# Nanobody design review: a thioesterase domain-containing protein

Target, a thioesterase domain-containing protein from leotiomyceta: MCGHPRIVHGGLLATLLDEGLARCCFDALPSKVAVTARLEVNYRKPTPAGTFVVLRAETQRVEGRKAWVAGRIETLVDETKGEKPVVLVEANGLFISPKAGFSALLSKFT

Starting nanobody, numbered sequentially along the chain: QVQLVETGGGSVQAGDSLTLSCAASERIDSFNILGWYRQVPGKEREPVAALRTSDGRTNYADSVEGRFTISRDNAKNTMYLRMSSLKPEDTAVYYCAAFRMYGGGKYKAYWGQGTQVTVSS

Predicted starting complex, target first:
């Protein structure tokens, strides 16, 4: 029992990807609100606790109020040692800017 | 992954009261704004009520002000919509929403699956 590495919960990884991919496409969307319409997550390898990781994302397509974003979580590597990143989790997301009127009550708080 | 689950929907008569609940999988005070929206088939989802978690200030759509109250219970990780003096035009699917603010005035919105409220005349 002792000595097994703890594995990062897949739900946490999915949350990070959802938020990170949304952050990646915010400036391409027409409003200041993004909603996840779809998030597909593919777990490639376990992520041991204490692993240093990088989230990378790229907006693939923007069409009106929709943005398609691809991303991944990979290991942070030491370039001076010639190490190559290992992909741990991949994701594809569709994010939508809601139509006008959606933010009407939110804007009253500023 | 953030999950929001609405309960308390149903069929009632005009003039009745109904309270909706929304349970969150994270601490409710971790979000910057809590809200309720509603949608009639064929129309866009419209805002009903909003609450800023930092100070508890609330805003309401004109059509429900004075009749509906948004509230929360941090200990239960739950938000509520108390609806009184219900009218047939309040018939809709009701969605709870939570908003986390990112810099630059940008928000990520999270949704529940919705609960049906039907008000008969």
């Amino acid at each position: 029992m002792c000595g097994h590495p703890r594995i990062v919960h897949g739900g946490l990884l999915a949350t990070l990807l959802d938020e990170g991919l949304a952050r990646c496409c915010f400036d391409a969307l027409p409003s200041k609100v993004a909603v996840t319409a779809r998030l597909e997550v593919n777990y490639r390898k376990p992520t041991p606790a204490g692993t240093f990781v990088v989230l990378r994302a790229e907006t693939q397509r923007v069409e009106g109020r929709k943005a398609w974003v691809a991303g991944r979580i990979e290991t942070l590597v030491d370039e001076t040692k010639g190490e190559k990143p290992v992909v741990l989790v991949e994701a594809n997301g569709l994010f939508i800017s809601p139509k006008a009127g959606f933010s009407a009550l939110l804007s009253k708080f500023t | 992954q953030v999950q929001l689950v609405e309960t308390g929907g149903g069929s009632v008569q005009a003039g009745d009261s109904l309270t909706l609940s929304c349970a969150a999988s994270e601490r409710i005070d971790s979000f910057n704004i809590l809200g309720w929206y509603r949608q009639v088939p064929g129309k866009e989802r419209e805002p009903v009520a909003a609450l800023r978690t930092s100070d508890g200030r609330t805003n309401y759509a004109d059509s429900v002000e004075g009749r509906f109250t948004i509230s929360r219970d941090n200990a239960k990780n739950t938000m509520y919509l108390r609806m009184s003096s219900l009218k047939p035009e309040d018939t809709a699917v009701y969605y709870c929403a939570a908003f986390r603010m990112y810099g630059g005035g940008k928000y990520k919105a999270y949704w529940g699956q919705g609960t049906q409220v039907t008000v008969s005349s």

All structures and binding changes described here come from computational prediction, not from laboratory measurement.

## 1. A50S + R52T + G105S

The binder bearing A50S + R52T + G105S is predicted to engage the target far less tightly than the parent sequence, the best design so far. In the parent's CDR2, Ala50 and Arg52 rest against target Phe109, and Arg52 also hydrogen-bonds to its backbone. Gly105 in CDR3 only grazes target Lys32. The variant has no reliable pose to inspect. Threonine may be too short to do the arginine's job, but this step cannot separate the replacements.

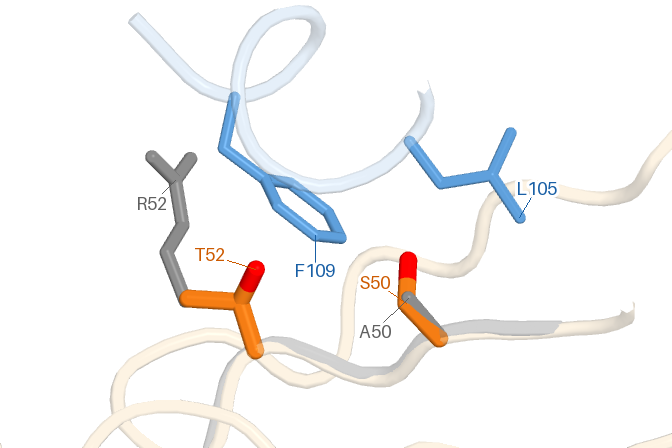
A50S + R52T overlaid on the parent's pose near target Leu105 and Phe109, with old side chains gray, new ones orange and target residues blue. Throughout, dashed lines are the polar contacts of just the one model drawn; the description keeps to bonds found in a majority of the models.

## 2. R100D

Per the model, R100D probably impairs recognition of the target severely. Arg100 in the binder's CDR3 forms a salt bridge with target Glu19, whereas the aspartate variant cannot be placed with confidence. The likely cause is charge reversal, which trades an attraction for a repulsion beside the target's acidic Asp18 and Glu19.

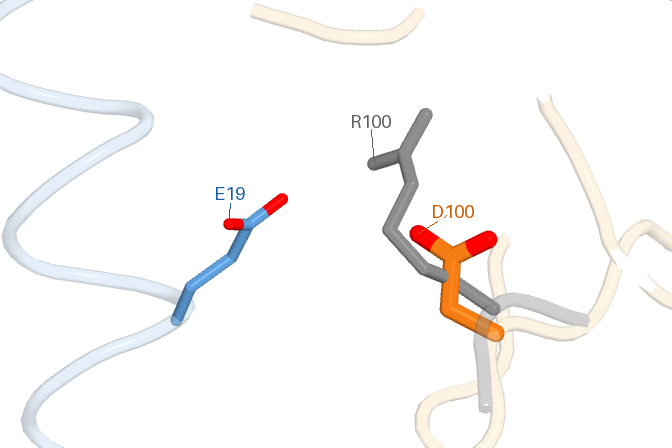
R100D overlaid on the parent's pose, with target Glu19.

## 3. L51V + R52A + F99L

After L51V + R52A + F99L, the binder is expected to hold the target much more loosely than the parent does. Binder Leu51 hardly reaches target Phe109, but Arg52 is engaged there, and Phe99 in CDR3 lies against target Phe102 and Leu106. No dependable complex emerges. Shrinking these side chains plausibly leaves the hydrophobic helical face poorly covered, though no single replacement can be blamed.

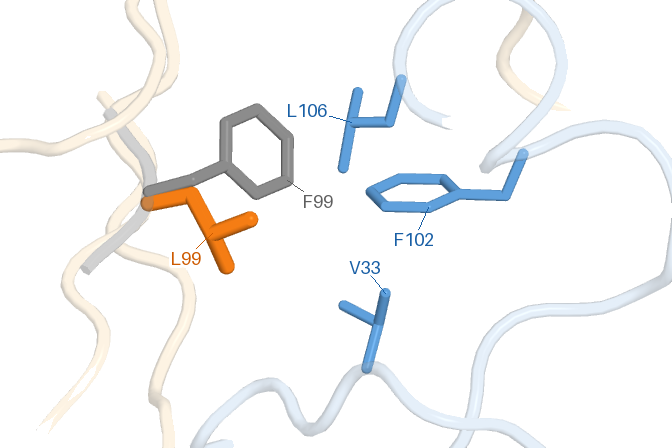
F99L overlaid on the parent's pose, with target Val33, Phe102 and Leu106.

## 4. R52W

On this prediction, R52W would make binding much weaker. The variant's placement is again uncertain, and this time binder position 52 is the only change. A large ring evidently does not substitute for arginine at target Phe109. Arginine's long, flexible side chain can lie along the phenylalanine and also donate a hydrogen bond to its backbone, a combination that threonine, alanine and tryptophan probably all fail to reproduce.

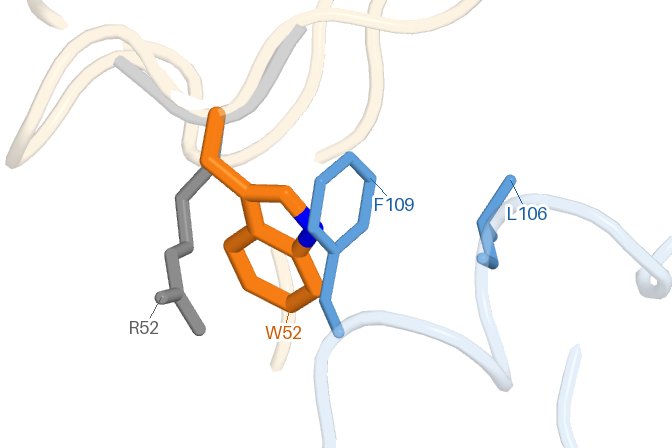
R52W overlaid on the parent's pose, with target Leu106 and Phe109.

## 5. R57N + T58E + Y102G

For this binder, R57N + T58E + Y102G is predicted to hinder binding greatly. In the parent's CDR2, Arg57 leans on target Phe109 and Thr58 is peripheral, while Tyr102 in CDR3 covers target Glu19, Arg23 and Phe26. The model finds no convincing arrangement for the variant. Glycine removes that cover and may loosen the loop, but the CDR2 replacements could matter as well.

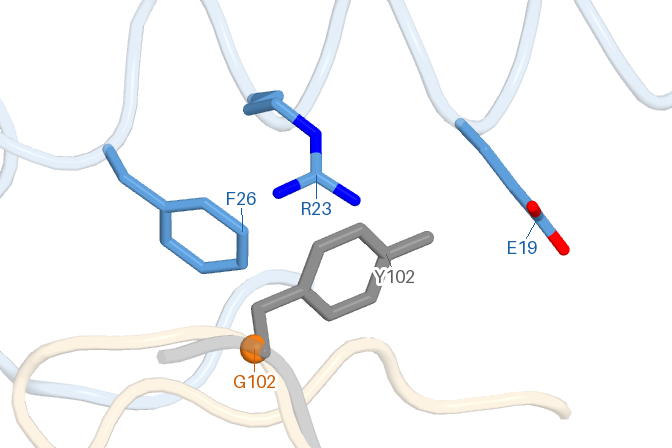
Y102G overlaid on the parent's pose, with target Glu19, Arg23 and Phe26.

## 6. A50L + K106M + Y110R

The A50L + K106M + Y110R variant's predicted affinity is seemingly lower than the parent's. Binder Leu50 reaches beyond target Phe109 to Leu105 and Leu106, while binder Asn59 loses touch with that Leu105. In CDR3, Met106 keeps the lysine's packing against target Phe26 and Lys32 but cannot form its salt bridge with Asp27. Binder Arg110 pairs with target Asp18, replacing the tyrosine's hydrogen bond to Glu19. The new contacts apparently do not make up for what is lost.

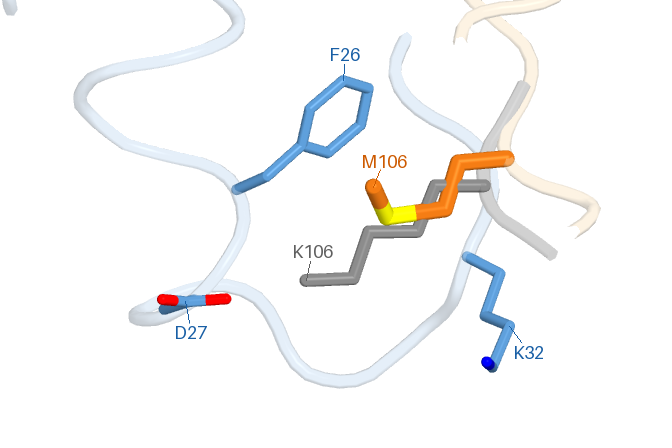
K106M with target Phe26, Asp27 and Lys32.

## 7. Y102Q

The binder bearing Y102Q is computed to engage the target about as tightly as the parent does. Binder Gln102 stays against target Phe26, gives up the tyrosine's packing on Glu19 and Arg23, and hydrogen-bonds with Arg23 instead. Elsewhere, binder Arg57 slips off target Phe109. Polar contacts seem to offset the lost packing, so this position does not require a ring. The starting sequence remains the parent.

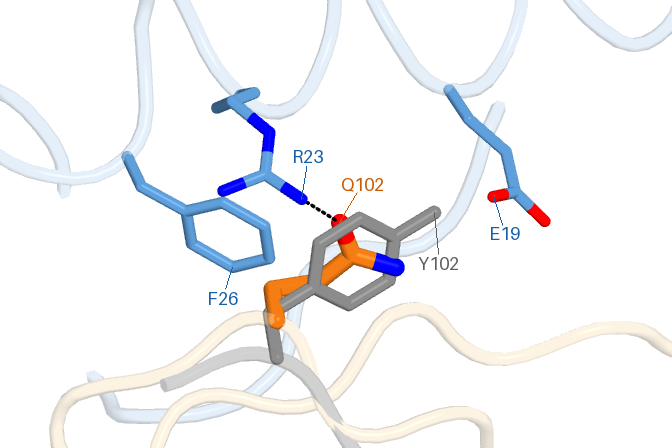
Y102Q with target Glu19, Arg23 and Phe26.

## 8. K106Y

Per the model, K106Y probably enhances recognition of the target. Like the lysine, binder Tyr106 lies against target Phe26 and Lys32, and it exchanges the salt bridge with Asp27 for a hydrogen bond. Binder Gly104 gains a backbone hydrogen bond to target Lys32. An uncharged side chain with a polar tip may suit this spot because it can meet the aspartate without putting a positive charge beside the target's lysine. K106Y is carried forward into the parent sequence.

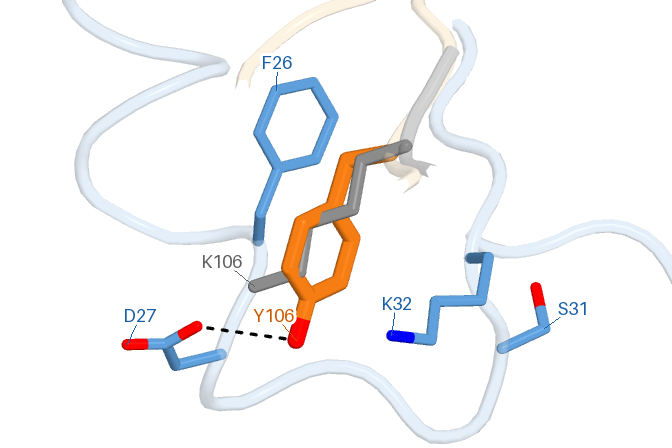
K106Y with target Phe26, Asp27, Ser31 and Lys32.

## 9. E26L + Y102L + A109W

After E26L + Y102L + A109W, the binder is predicted to hold the target far more loosely than the parent does. Position 26 in CDR1 stays marginal to target Thr15. Binder Leu102 touches target Glu19 and Phe26, where this parent's tyrosine touches only Phe26. Binder Trp109 keeps the backbone pairing with target Ala34 and adds packing on Val33 and Val35.

However, binder Phe99 leaves target Phe102, and framework Glu44 loses its salt bridge and packing with target Lys99. The bulky tryptophan may be wedging the surfaces apart, although it is not tested alone.

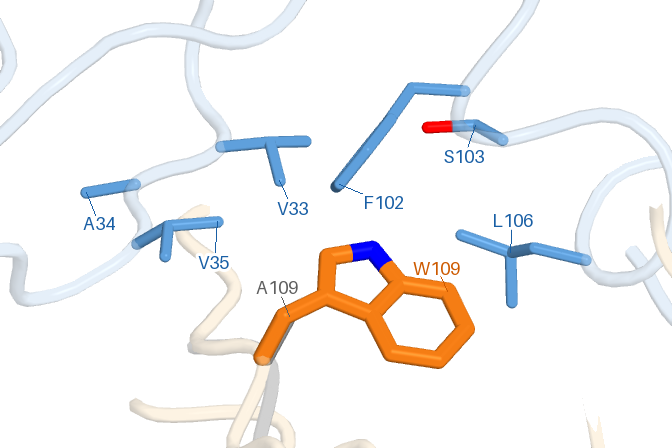
A109W with target Val33, Ala34, Val35, Phe102, Ser103 and Leu106.

## 10. L51F + F99Y + Y106I

On this prediction, L51F + F99Y + Y106I would make binding much weaker. Binder Phe51 remains at the fringe of target Phe109. Binder Tyr99 keeps target Leu106 but loses Phe102, perhaps because a hydroxyl fits poorly in that nonpolar patch. Binder Ile106 retains only target Phe26, dropping Lys32 and Asp27. The binder's Arg100 also loses its salt bridge with target Glu19, and its Tyr102 comes off target Phe26. The losses run across CDR3 and cannot be assigned to one replacement.

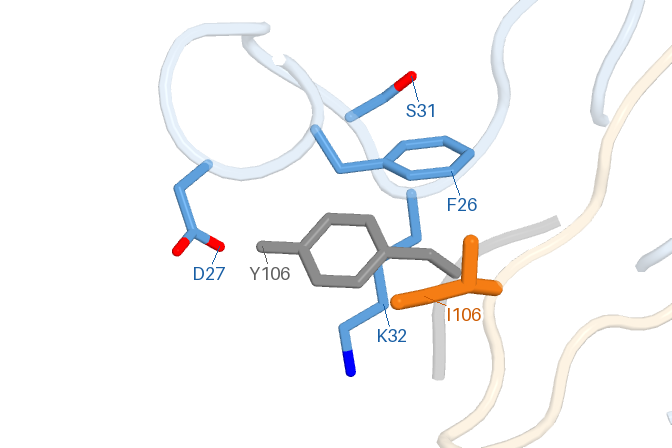
Y106I with target Phe26, Asp27, Ser31 and Lys32.

## 11. K108R

For this binder, K108R is expected to hinder binding. Arginine preserves the lysine's salt bridge with target Asp18, its hydrogen bond to Thr36 and its contact with Ala22, but trades Phe95 for Phe26 and Ala34. Meanwhile, binder Arg100 loses its salt bridge with target Glu19. Charge alone appears insufficient here: the broader guanidinium group probably sits differently and disturbs the rest of the loop.

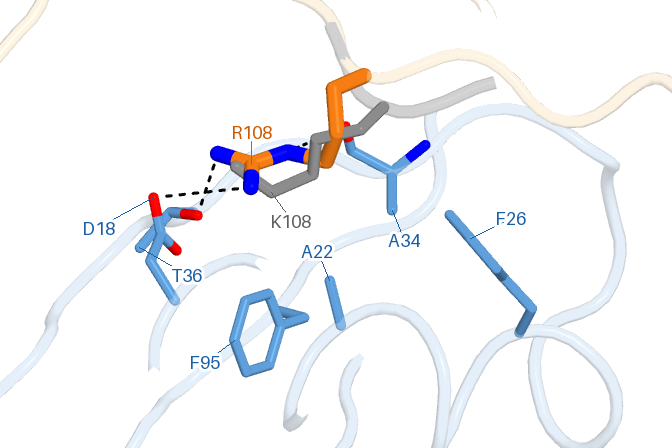
K108R with target Asp18, Ala22, Phe26, Ala34, Thr36 and Phe95.

## 12. R100H + Y107W + K108W

The R100H + Y107W + K108W variant's computed affinity is seemingly far below the parent's, and its pose is unresolved. The replacements remove the binder charges that pair with target Glu19 and Asp18. They also enlarge binder Tyr107, whose backbone pairs with target Lys32 and Ala34. Losing both charges is a plausible cause, with crowding by the tryptophans another.

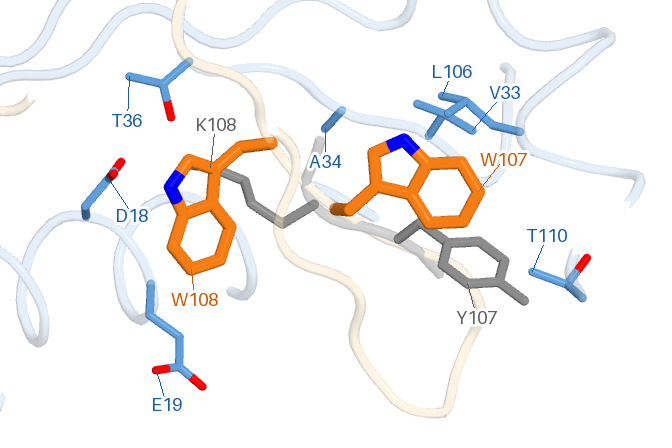
Y107W + K108W with target Asp18, Glu19, Val33, Ala34, Thr36, Leu106 and Thr110.

## 13. L51R

The binder bearing L51R is predicted to engage the target about as tightly as the parent does. Whether leucine or arginine, this CDR2 residue only brushes target Phe109, which probably explains why so different a side chain has so little effect. The replacement is not kept.

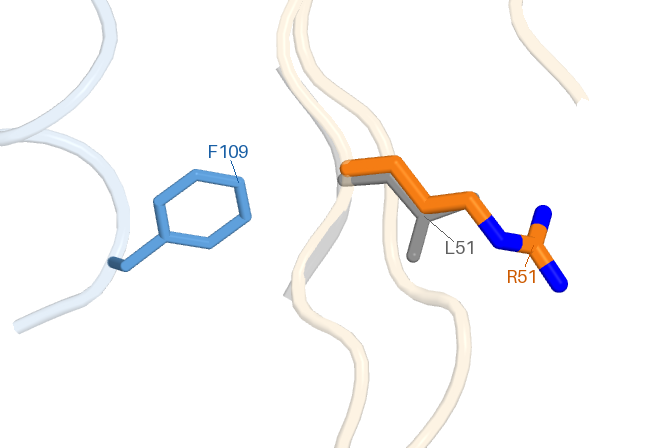
L51R with target Phe109.

## 14. I33F + Y102L + Y110N

Per the model, I33F + Y102L + Y110N probably enhances recognition of the target. Phe33 in CDR1 meets the same target residues as isoleucine, Leu106 and Phe109, with a broader surface. Binder Leu102 shifts from the tyrosine's contact with target Phe26 onto Glu19 and Arg23, adding a backbone hydrogen bond to Arg23. Binder Asn110 gives up the hydrogen bond to target Glu19 and only skims Asp18.

Elsewhere, binder Gln1 gains backbone pairing with target Gly11, binder Glu26 hydrogen-bonds to target Thr15, and binder Arg100 adds packing on target Glu19. Smaller side chains in CDR3 may let the nanobody settle closer to this helix, but this step does not apportion the credit. All three replacements enter the parent sequence.

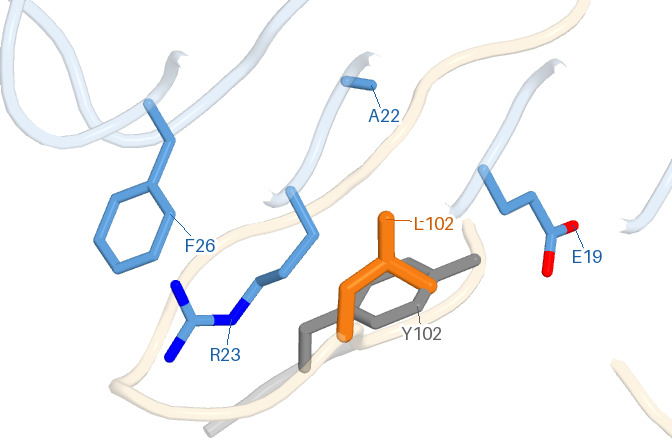
Y102L with target Glu19, Ala22, Arg23 and Phe26.

## 15. N110K

After N110K, the binder is expected to hold the target much more loosely than the parent does. Binder Lys110 makes a salt bridge with target Asp18 that asparagine lacks, and binder Tyr107 gains contact with target Val33. Yet the binder's Gln1 and Glu26 lose their hydrogen bonds to the target's Gly11 and Thr15 region. Asp18 already has a partner in binder Lys108, so another long cation may add little while displacing the neighbors. That reading also fits Arg110 in step 6.

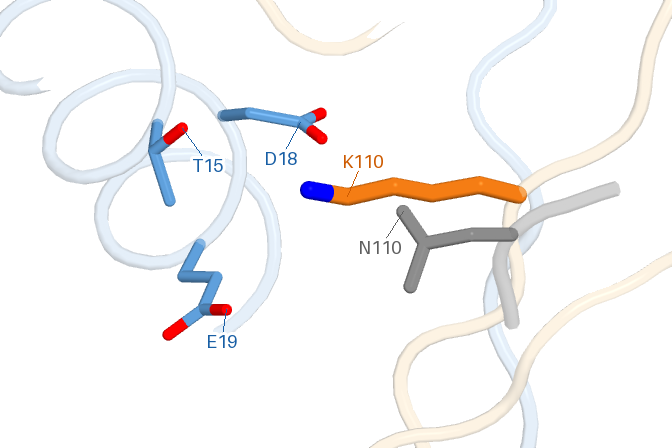
N110K with target Thr15, Asp18 and Glu19.

## 16. F33Y

On this prediction, F33Y would make binding essentially no different. Binder Tyr33 rests on target Leu106 and Phe109 just as phenylalanine does. The ring presumably supplies the contact, and the hydroxyl finds no partner. The parent keeps Phe33.

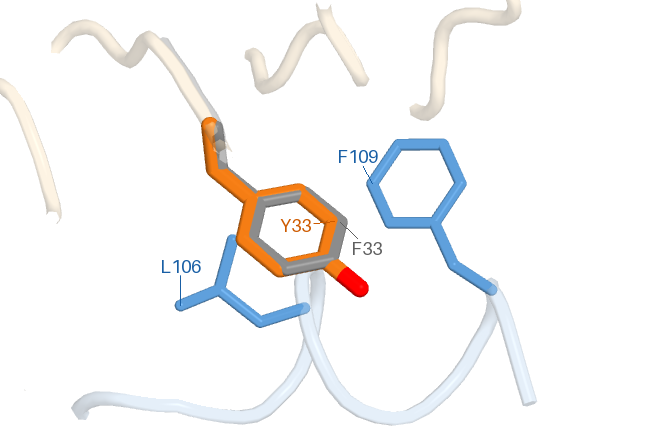
F33Y with target Leu106 and Phe109.

## 17. Y106N

For this binder, Y106N is predicted to be roughly binding-neutral. In the current parent, Tyr106 lies against target Arg23, Phe26 and Lys32 and no longer hydrogen-bonds to Asp27. Asparagine keeps only Phe26, so the contacts do not explain the tie. The ring appears dispensable in this background, and shedding the lysine's charge may be what matters in step 8. Tyr106 stays in the parent.

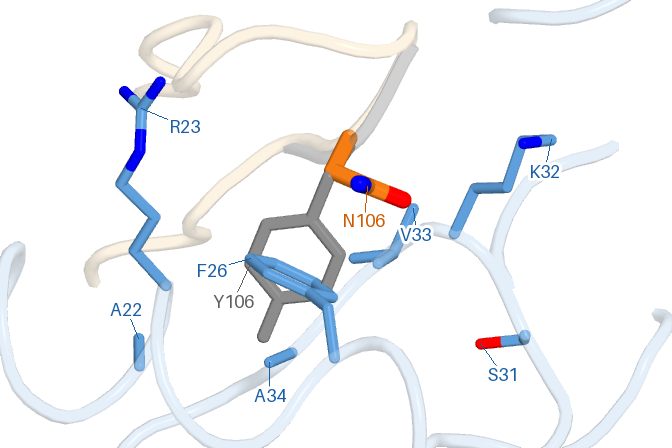
Y106N with target Ala22, Arg23, Phe26, Ser31, Lys32, Val33 and Ala34.

## 18. L102Y

The L102Y variant's modelled affinity is seemingly far lower than the parent's. The restored tyrosine touches target Arg23 and Phe26 but lacks leucine's packing on Glu19 and its backbone hydrogen bond to Arg23. Binder Tyr107 picks up target Val33, while the binder's Glu26 loses its hydrogen bond to target Thr15, and its Arg100 and Tyr106 lose packing on target Glu19 and Arg23, respectively.

This reversion isolates Leu102 as important in the current background, probably because it fits the helix more compactly. The benefit may depend on context, since leucine does not rescue step 9 and the similarly sized glutamine only ties in step 7.

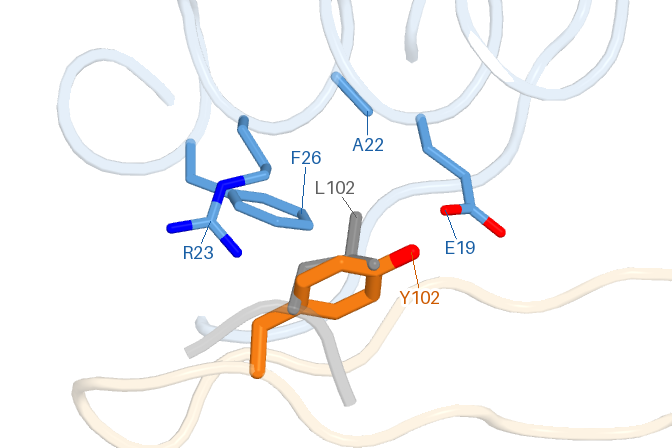
L102Y with target Glu19, Ala22, Arg23 and Phe26.

## 19. K108T

The binder bearing K108T is predicted to engage the target far less tightly than the parent does. Binder Lys108 pairs with target Asp18, hydrogen-bonds to Thr36 and lies against Thr36 and Phe95. Threonine does none of this and merely grazes target Ala22 and Ala34. The hydrogen bonds from binder Gln1 and Glu26 also disappear. Together with step 11, this suggests that the site needs lysine's reach, charge and slim shape at once.

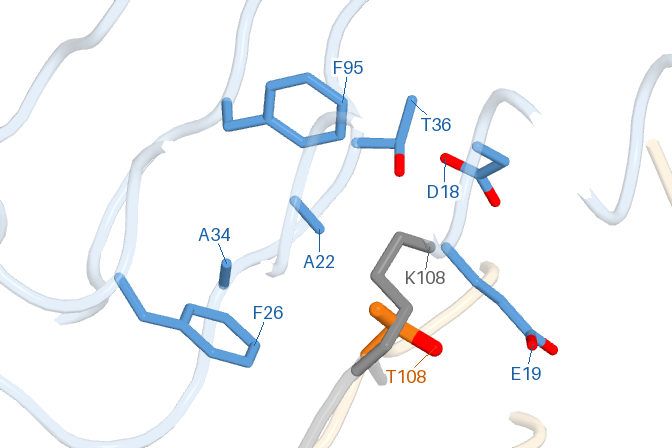
K108T with target Asp18, Glu19, Ala22, Phe26, Ala34, Thr36 and Phe95.

## The resulting design

The best design is the one from step 14, which differs from the start by I33F + Y102L + K106Y + Y110N. It is predicted to bind far better than the starting nanobody, and its interface is modelled with confidence.

Final sequence: QVQLVETGGGSVQAGDSLTLSCAASERIDSFNFLGWYRQVPGKEREPVAALRTSDGRTNYADSVEGRFTISRDNAKNTMYLRMSSLKPEDTAVYYCAAFRMLGGGYYKANWGQGTQVTVSS

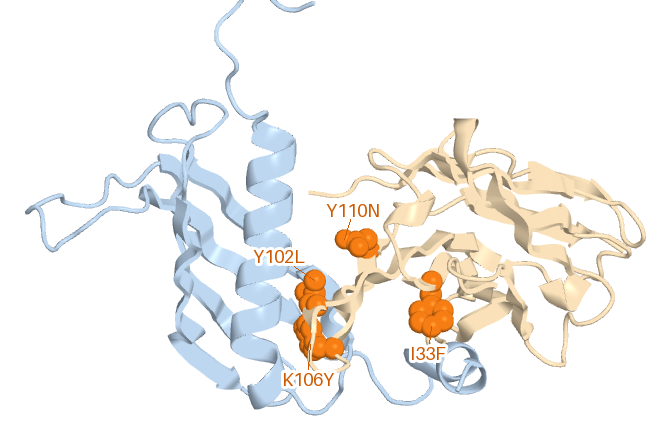
The whole final complex, with the target pale blue, the binder pale orange and the side chains that differ from the start as orange spheres.

## What the predictions favor

At the target's acidic helix, the predictions favor binder Lys108 facing Asp18 and binder Arg100 facing Glu19. Every variant that replaces either fares worse, even the conservative K108R. Nearby, they favor leucine over tyrosine at binder position 102 in the final background. Position 110 is asparagine in the best design, and both variants with a long cation there do worse.

On the target's hydrophobic face, formed by Phe102, Leu105, Leu106 and Phe109, they favor keeping binder Arg52 and Phe99, though Phe99 is changed only in combination. Phenylalanine and tyrosine serve equally at binder position 33. Framework Tyr37, Pro47 and Trp111 also line this face, and binder Glu44 pairs with target Lys99, but none of these is varied.

Along the target's Lys32 to Ala34 segment, the best design pairs backbone to backbone through binder Tyr107 and Ala109, and the variants with tryptophan at either position fare badly, albeit with other replacements present. Binder position 106 favors an uncharged residue with a polar group, tyrosine or asparagine, while position 51 tolerates arginine without gain.

Above all, the predictions argue against a new local contact that costs established ones, especially the salt bridge from binder Arg100 and the hydrogen bonds from binder Gln1 and Glu26 to the start of the target's acidic helix.